The target is carbonic anhydrase from Candidatus Sungbacteria.

Target sequence: MKIITTSLRGQHILASPSSLDHYTAQAFVLRCFDDRFYAAFKSFLKSQSITSLDHSSVAGGAKIIASPEKEGDRDFILREIEKSVMLHGTTRVMLFTHYDCGAYGGLVRFDGDEARQLAFHEKELSRAAGIIKERFPNLALETYFIDKEGIVRVK

Starting nanobody, numbered sequentially rather than by an antibody scheme: QVQLQESGGGLVQPGGSLRLSCTASESDFRLAIMGWYRQISGKERELVARIVIGNGVADYSDSVKGRFTITRDNTKNTVYLQMNSLKRGDTAVYYCNANIFIRGYLIDIWGQGTQVTVSS

Predicted starting complex, target first:
């Protein structure tokens, strides 16, 4: 006879067991919630063999660090990174922005000039990186830009 | 100021065991990660083992998996490295490392090192 816990059994709209194993996070990842780039992001994780991560998805991605609408928003994300280190031993931070990002005003803000857009995002990613390096100098830091063709590592 | 106090090194024959300990001094900080690195003569410092203080998950280099075990005692801010089945190639200076948070900043702290010598 099978012994079954019945607290929520039969009420799941999807049966999908999850591992409850504790993990070490391979990275803390921050990207924009723009769904157009979700498939590329998932493919990126596979290409990097990232299977355990802590993940935040907010409007503008790394914008929340580089040029937040409110300073408290930056502080929130910095605390999330701290928690990723404290709880899951993160040693790496991956920051993303993307092509035609509405939080930045889209490609229209740059009059359709893709080179101006990229240059602007490179500066934003560089600023976000500087803030992270100052706060968390031991963390490996990687910055990325997602465009129509894929993901580019930005320096 | 945070300091790491290391102990437990020494001379041992191949196949023997040693237990290293590392204690972080009491102060106003939050301890995130502790671990051990080693420097084999003529080589760069390399990770041996690390443990996440918050969830107890440990990571090991391939060269020590199955032989070394890192454990924590959070009540004493102490980690231990149990080194079993020691080989001559384990001869090195072993350094305790801690990643700590002070006022939201992540800081990297190193011990002075302890010699482990595996020799017959």

All structures and binding effects described here are predicted, and none is measured.

## Position 54

What does alanine in place of Gly54, in the binder's CDR2 loop, do? Computed binding goes up. Glycine only grazes the target's Met86, whereas alanine rests against its Leu87, so the added methyl group probably supplies useful hydrophobic contact. This mutant becomes the reference, the design on which further edits are made and judged.

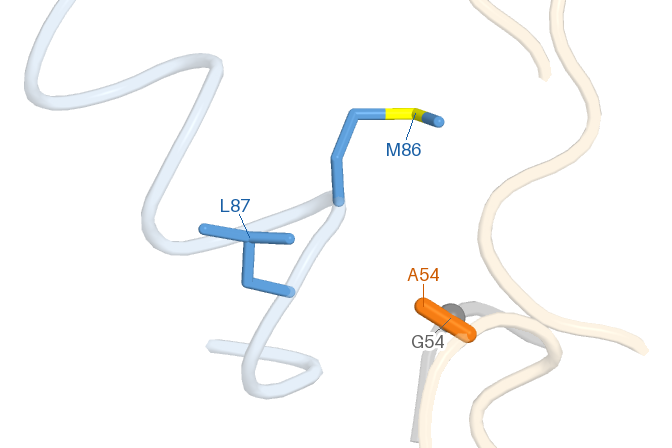
Alanine in place of Gly54 beside Met86 and Leu87, with the old side chain gray, the new one orange and these target residues blue. Each close-up shows one of several predicted models, with close polar atoms joined by dashes; only those that persist from model to model count as bonds in the text.

## Positions 107 and 108

How does CDR3 respond to histidine in place of Ile107 and glutamine in place of Asp108? The pair raises computed binding, and both edits enter the reference. The contacts do not explain why. Neither residue at 107 steadily touches the target, position 108 trades a hydrogen bond and packing with target Asn138 for a faint touch, and the binder's Leu106 loses its packing against target Val85.

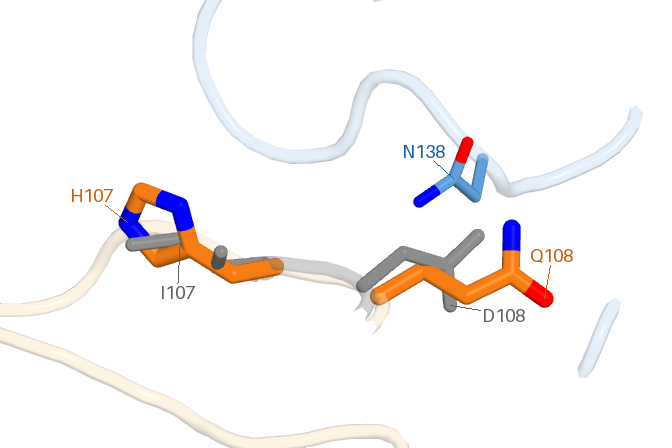
Histidine in place of Ile107 and glutamine in place of Asp108, with target Asn138.

## Position 99

What follows from glutamine in place of Asn99 in CDR3? Computed binding stays about level, and the reference stands. Asparagine has no lasting target contact, while the longer glutamine hydrogen-bonds to target Asn138. That bond may only repay the cost of taking both polar groups away from water.

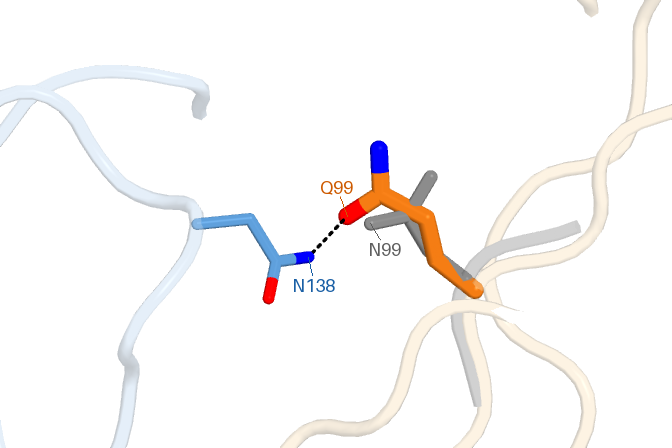
Glutamine in place of Asn99, with target Asn138.

## Positions 101 and 105

What happens with tyrosine in place of Phe101 and lysine in place of Tyr105, both in CDR3? Computed binding goes down sharply, and neither edit is kept. In the reference, Phe101 nestles among the target's Glu82, Val85, Met86 and Phe136, and Tyr105 lies against its Glu134 and Arg135. The mutant cannot be placed reliably on the target, so its contacts are unknown and either edit could be responsible.

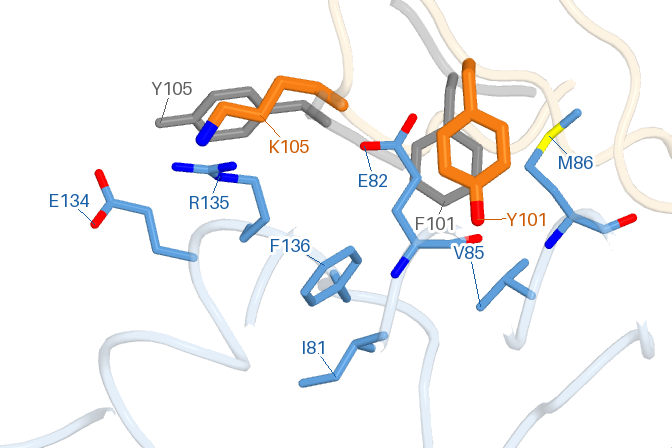
Tyrosine in place of Phe101 and lysine in place of Tyr105, overlaid on the reference pose near target Val85, Met86, Arg135 and Phe136.

## Positions 50 and 55

How do isoleucine in place of Arg50 and serine in place of Asn55 fare in CDR2? They lower computed binding and are dropped. Arg50 hydrogen-bonds to the target backbone at Gly89, and Asn55 does so at Tyr23 and Leu87 while leaning on target His22. Isoleucine makes no steady contact, and serine merely brushes His22 and Leu87. The lost backbone bonds are the likely cost.

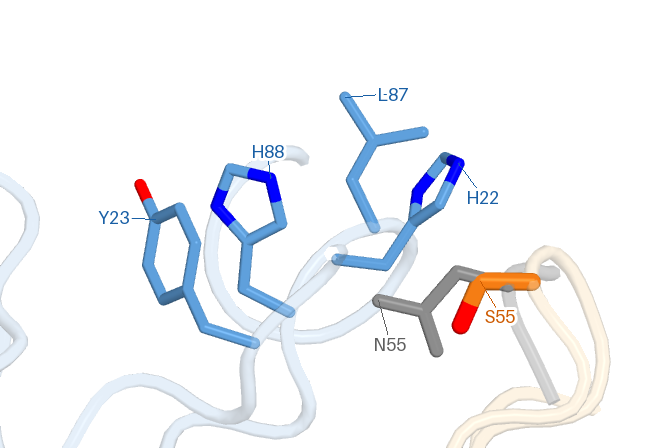
Serine in place of Asn55, with target His22, Tyr23, Leu87 and His88.

## Positions 101 and 104

What comes of leucine in place of Phe101 and tyrosine in place of Gly104 in CDR3? Computed binding falls steeply, leaving the reference unchanged. Leucine still meets the target's Glu82 and Met86 but misses Val85 and Phe136. New packing of Tyr104 against target Arg135, and of binder Leu106 against Val85, does not compensate. Leucine may underfill the ring's site, although the tyrosine could also contribute.

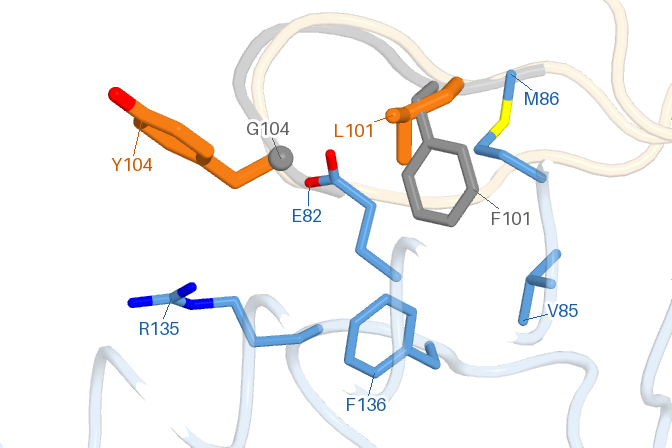
Leucine in place of Phe101 and tyrosine in place of Gly104, with target Glu82, Val85, Met86, Arg135 and Phe136.

## Positions 104 and 105

What is the effect of glutamine in place of Gly104 with aspartate in place of Tyr105? Computed binding goes down, and the mutant is set aside. Glutamine presses against target Arg135, which glycine only skims, but aspartate gives up the tyrosine's packing with target Glu134 and Arg135. A negative charge near that arginine seems a poor substitute for a broad ring, though the edits are not separated.

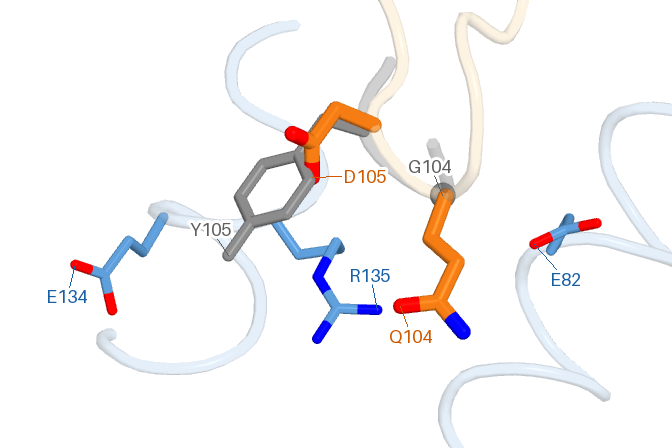
Glutamine in place of Gly104 and aspartate in place of Tyr105, with target Glu82, Glu134 and Arg135.

## Positions 33 and 52

What about leucine in place of Ile33 in CDR1 and leucine in place of Val52 in CDR2? A large drop in computed binding rules the pair out. Position 33 loses its contact with target Gly89, while Leu52 adds target Leu87 to its partners His88 and Gly89. Nearby, the binder's Arg50 and Asn55 lose their backbone bonds to target Gly89 and Tyr23, and its Ala54 comes off Leu87. The reshaped side chains may push their neighbours out of position.

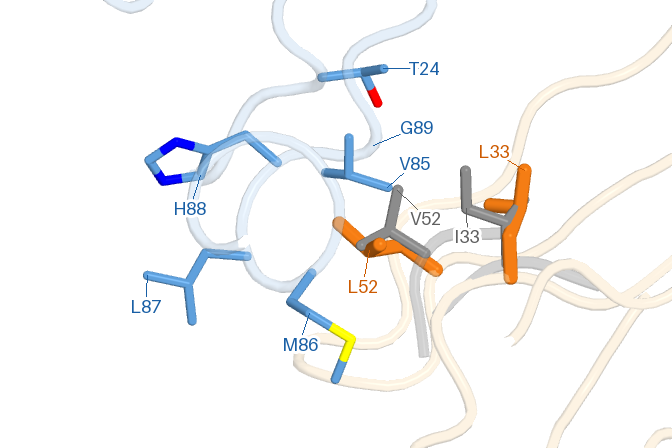
Leucine in place of both Ile33 and Val52, with target Leu87, His88 and Gly89 among the residues drawn.

## Positions 29 and 108

Where do tyrosine in place of Phe29 in CDR1 and aspartate in place of Gln108 in CDR3 lead? Computed binding hardly moves, so the reference remains. Neither ring at 29 steadily meets the target, and both residues at 108 just skim target Asn138. Restoring aspartate with so little effect hints that His107 mattered in the earlier gain, but the accompanying edit leaves this uncertain.

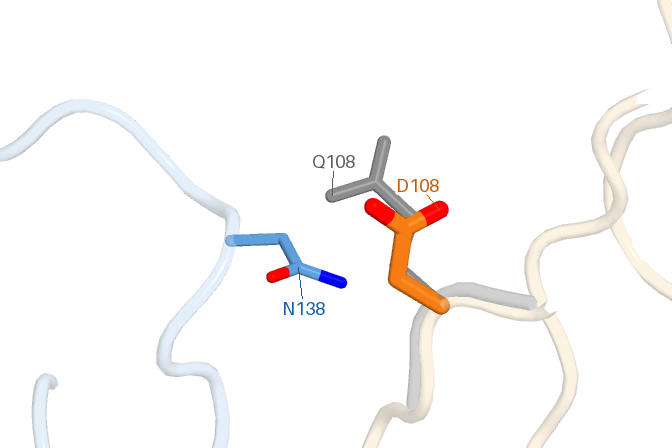
Aspartate in place of Gln108, with target Asn138.

## Positions 31 and 50

How does a mutant with glutamine in place of Leu31 in CDR1 and tyrosine in place of Arg50 in CDR2 compare? Its computed binding is far lower, and it is discarded. In the reference, Leu31 lightly touches target Met86 and Arg50 bonds to the backbone of target Gly89. Losing arginine's long hydrogen-bond donor may again matter, but no dependable pose is available to check.

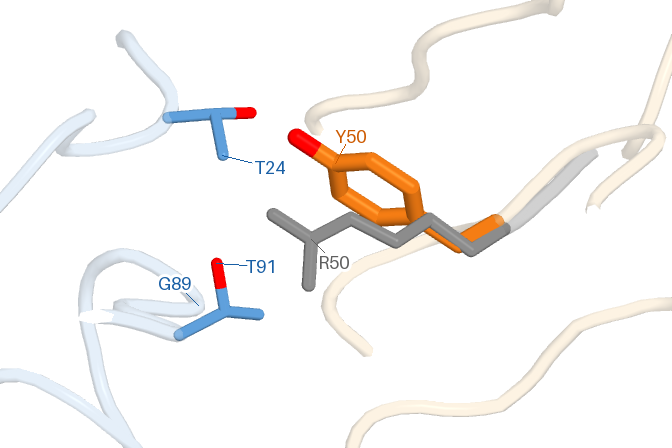
Tyrosine in place of Arg50, overlaid on the reference pose near target Thr24, Gly89 and Thr91.

## Positions 30 and 106

What results from asparagine in place of Arg30 in CDR1 and phenylalanine in place of Leu106 in CDR3? Computed binding goes down a long way, and the reference holds. Asparagine stays against target Met86 but loses arginine's salt bridge to target Glu82. Phenylalanine keeps leucine's backbone bond to target Arg135 and its packing with Phe136 and Leu139, adding Asn138. The missing charge pair is the more visible suspect, though extra bulk at 106 may also hurt.

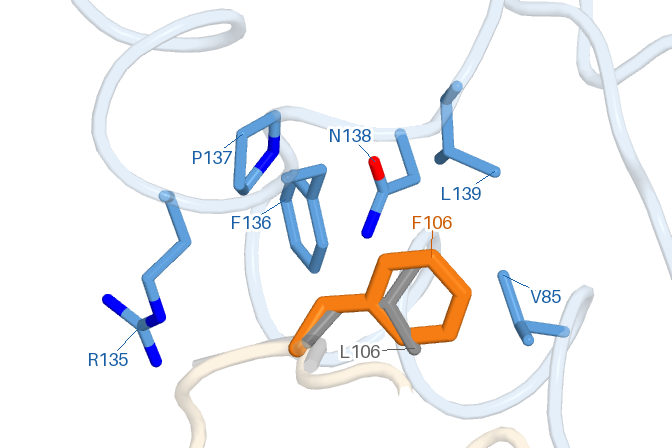
Phenylalanine in place of Leu106, with target Arg135, Phe136, Asn138 and Leu139.

## Position 106

What does valine in place of Leu106 do alone? It sends computed binding sharply down and is not kept. Leucine lies against the target's Phe136 and Leu139 while its backbone bonds to that of Arg135. The mutant's placement is too uncertain to show contacts, but a shorter, beta-branched side chain may fail to reach this hydrophobic patch or may distort the loop.

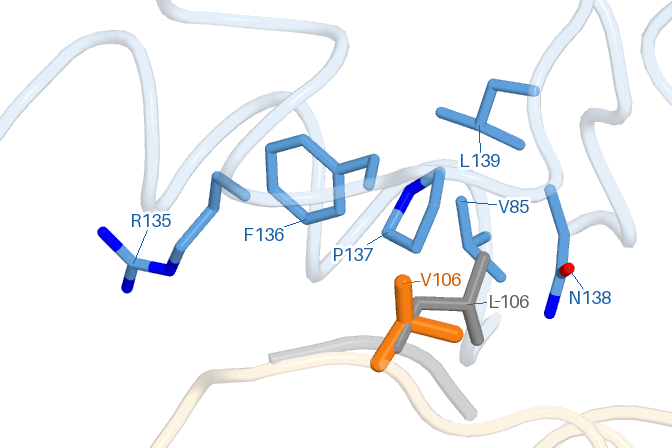
Valine in place of Leu106, with target Arg135, Phe136 and Leu139.

## Positions 32 and 101

How do leucine in place of Ala32 in CDR1 and histidine in place of Phe101 in CDR3 turn out? Computed binding plunges, and both edits are dropped. Both original residues touch target Met86, and no trustworthy pose emerges for the mutant. Leucine could crowd that spot, or the more polar histidine could suit the largely hydrophobic site poorly.

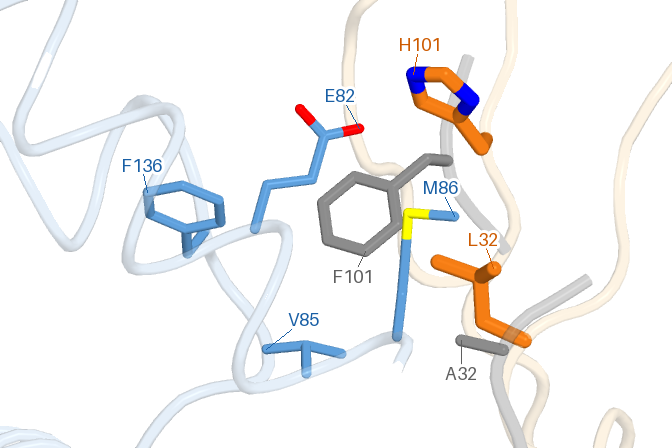
Leucine in place of Ala32 and histidine in place of Phe101, with target Glu82, Val85, Met86 and Phe136.

## Position 104

What happens with only serine in place of Gly104? Computed binding is essentially unchanged, and glycine stays. Glycine grazes the target's Glu82, Arg135 and Phe136, whereas serine hydrogen-bonds to Glu82. As at position 99, the new bond may simply replace bonds to water.

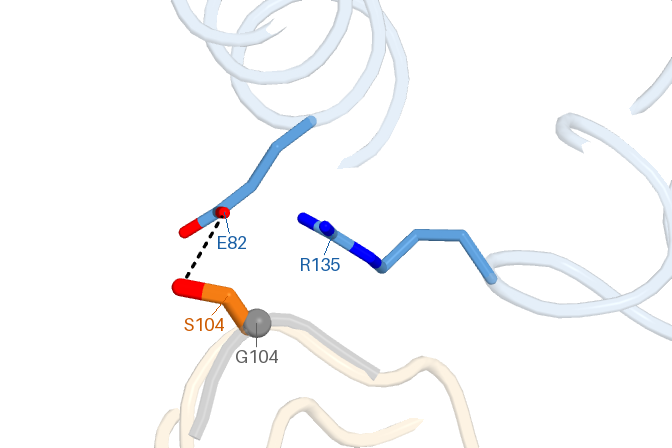
Serine in place of Gly104, with target Glu82 and Arg135.

## Positions 101 and 104 revisited

And if tyrosine in place of Phe101 accompanies serine in place of Gly104? Computed binding goes down heavily, so the reference is retained. The mutant has no reliable pose, but serine alone is tolerated, which points to the tyrosine. Its hydroxyl probably finds too little room, or no polar partner, where phenylalanine meets the target's Val85, Met86 and Phe136.

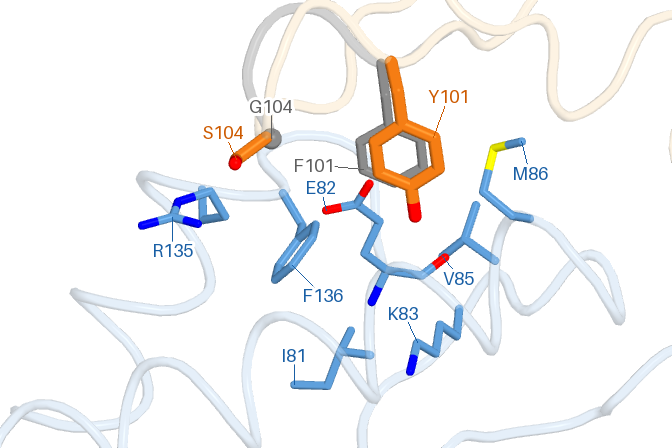
Tyrosine in place of Phe101 and serine in place of Gly104, overlaid on the reference pose near target Glu82, Val85, Met86 and Phe136.

## Positions 52 and 57

What do tyrosine in place of Val52 and histidine in place of Val57 bring to CDR2? Computed binding drops greatly, and neither is adopted. Tyrosine keeps valine's contacts, reaches target Leu87 and hydrogen-bonds to target Thr24, while histidine holds target His22 but loses Tyr23. The binder's Ile33 and Arg50 both release target Gly89, and its Arg30 leaves target Met86. The larger rings plausibly wedge the surfaces apart.

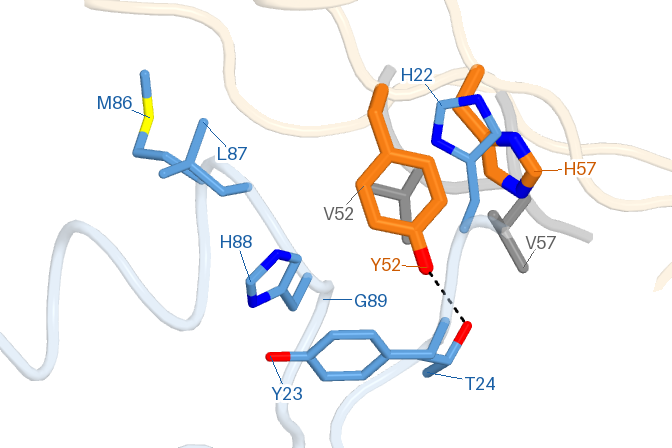
Tyrosine in place of Val52 and histidine in place of Val57, with target His22, Tyr23, Thr24 and Gly89.

## Positions 33 and 99

What follows from valine in place of Ile33 in CDR1 with glutamine in place of Asn99 in CDR3? Computed binding goes up, making this mutant the reference. Isoleucine sits against target Gly89, whereas valine only brushes Gly89 and Val85, and glutamine gains just a light touch on Val85. Glutamine alone made little difference, so valine appears to help, by itself or in combination. The contacts leave the reason unclear.

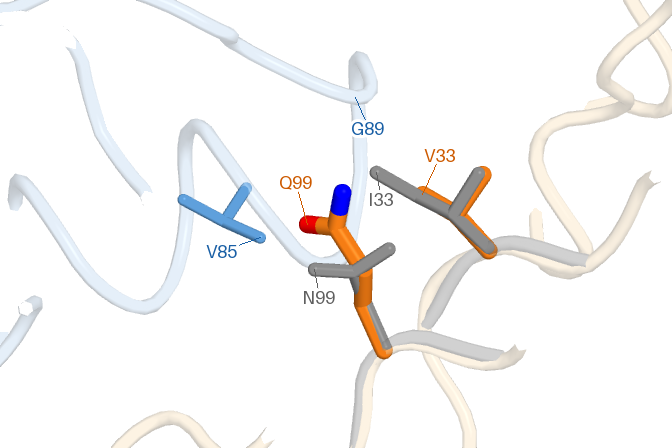
Valine in place of Ile33 and glutamine in place of Asn99, with target Val85 and Gly89.

## What the predictions favor

This last mutant is the best overall, with computed binding far above that of the starting nanobody. It carries Val33, Ala54, Gln99, His107 and Gln108.

Final sequence: QVQLQESGGGLVQPGGSLRLSCTASESDFRLAVMGWYRQISGKERELVARIVIANGVADYSDSVKGRFTITRDNTKNTVYLQMNSLKRGDTAVYYCNAQIFIRGYLHQIWGQGTQVTVSS

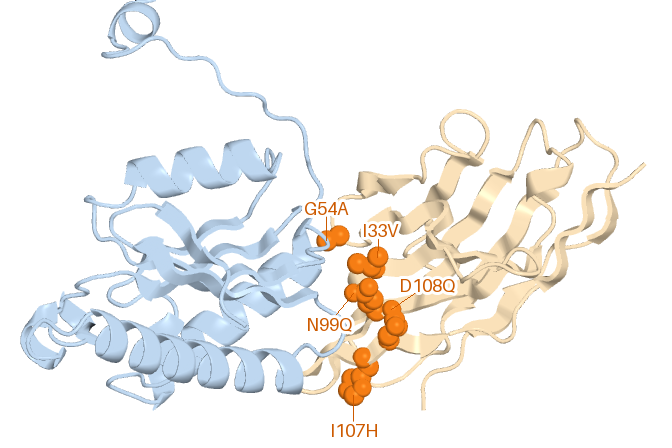
The final complex, with the target pale blue, the binder pale orange and side chains that differ from the start as orange spheres.

The predictions favor closely fitted hydrophobic side chains in CDR3: phenylalanine at 101 against the target's Val85, Met86 and Phe136, and leucine at 106 against its Phe136 and Leu139. In CDR2, alanine at 54 improves on glycine beside target Leu87.

Evidence from paired edits also supports arginine at 30 for the salt bridge to target Glu82, tyrosine at 105 against target Glu134 and Arg135, and the hydrogen-bond donors Arg50 and Asn55 facing the target backbone. Compact side chains appear to suit binder positions 32, 33, 52 and 57.

The changes to avoid are replacing Phe101, shortening Leu106, removing those polar anchors and enlarging the compact residues. An extra side-chain hydrogen bond alone brings little predicted benefit, so preserving the existing fit comes first.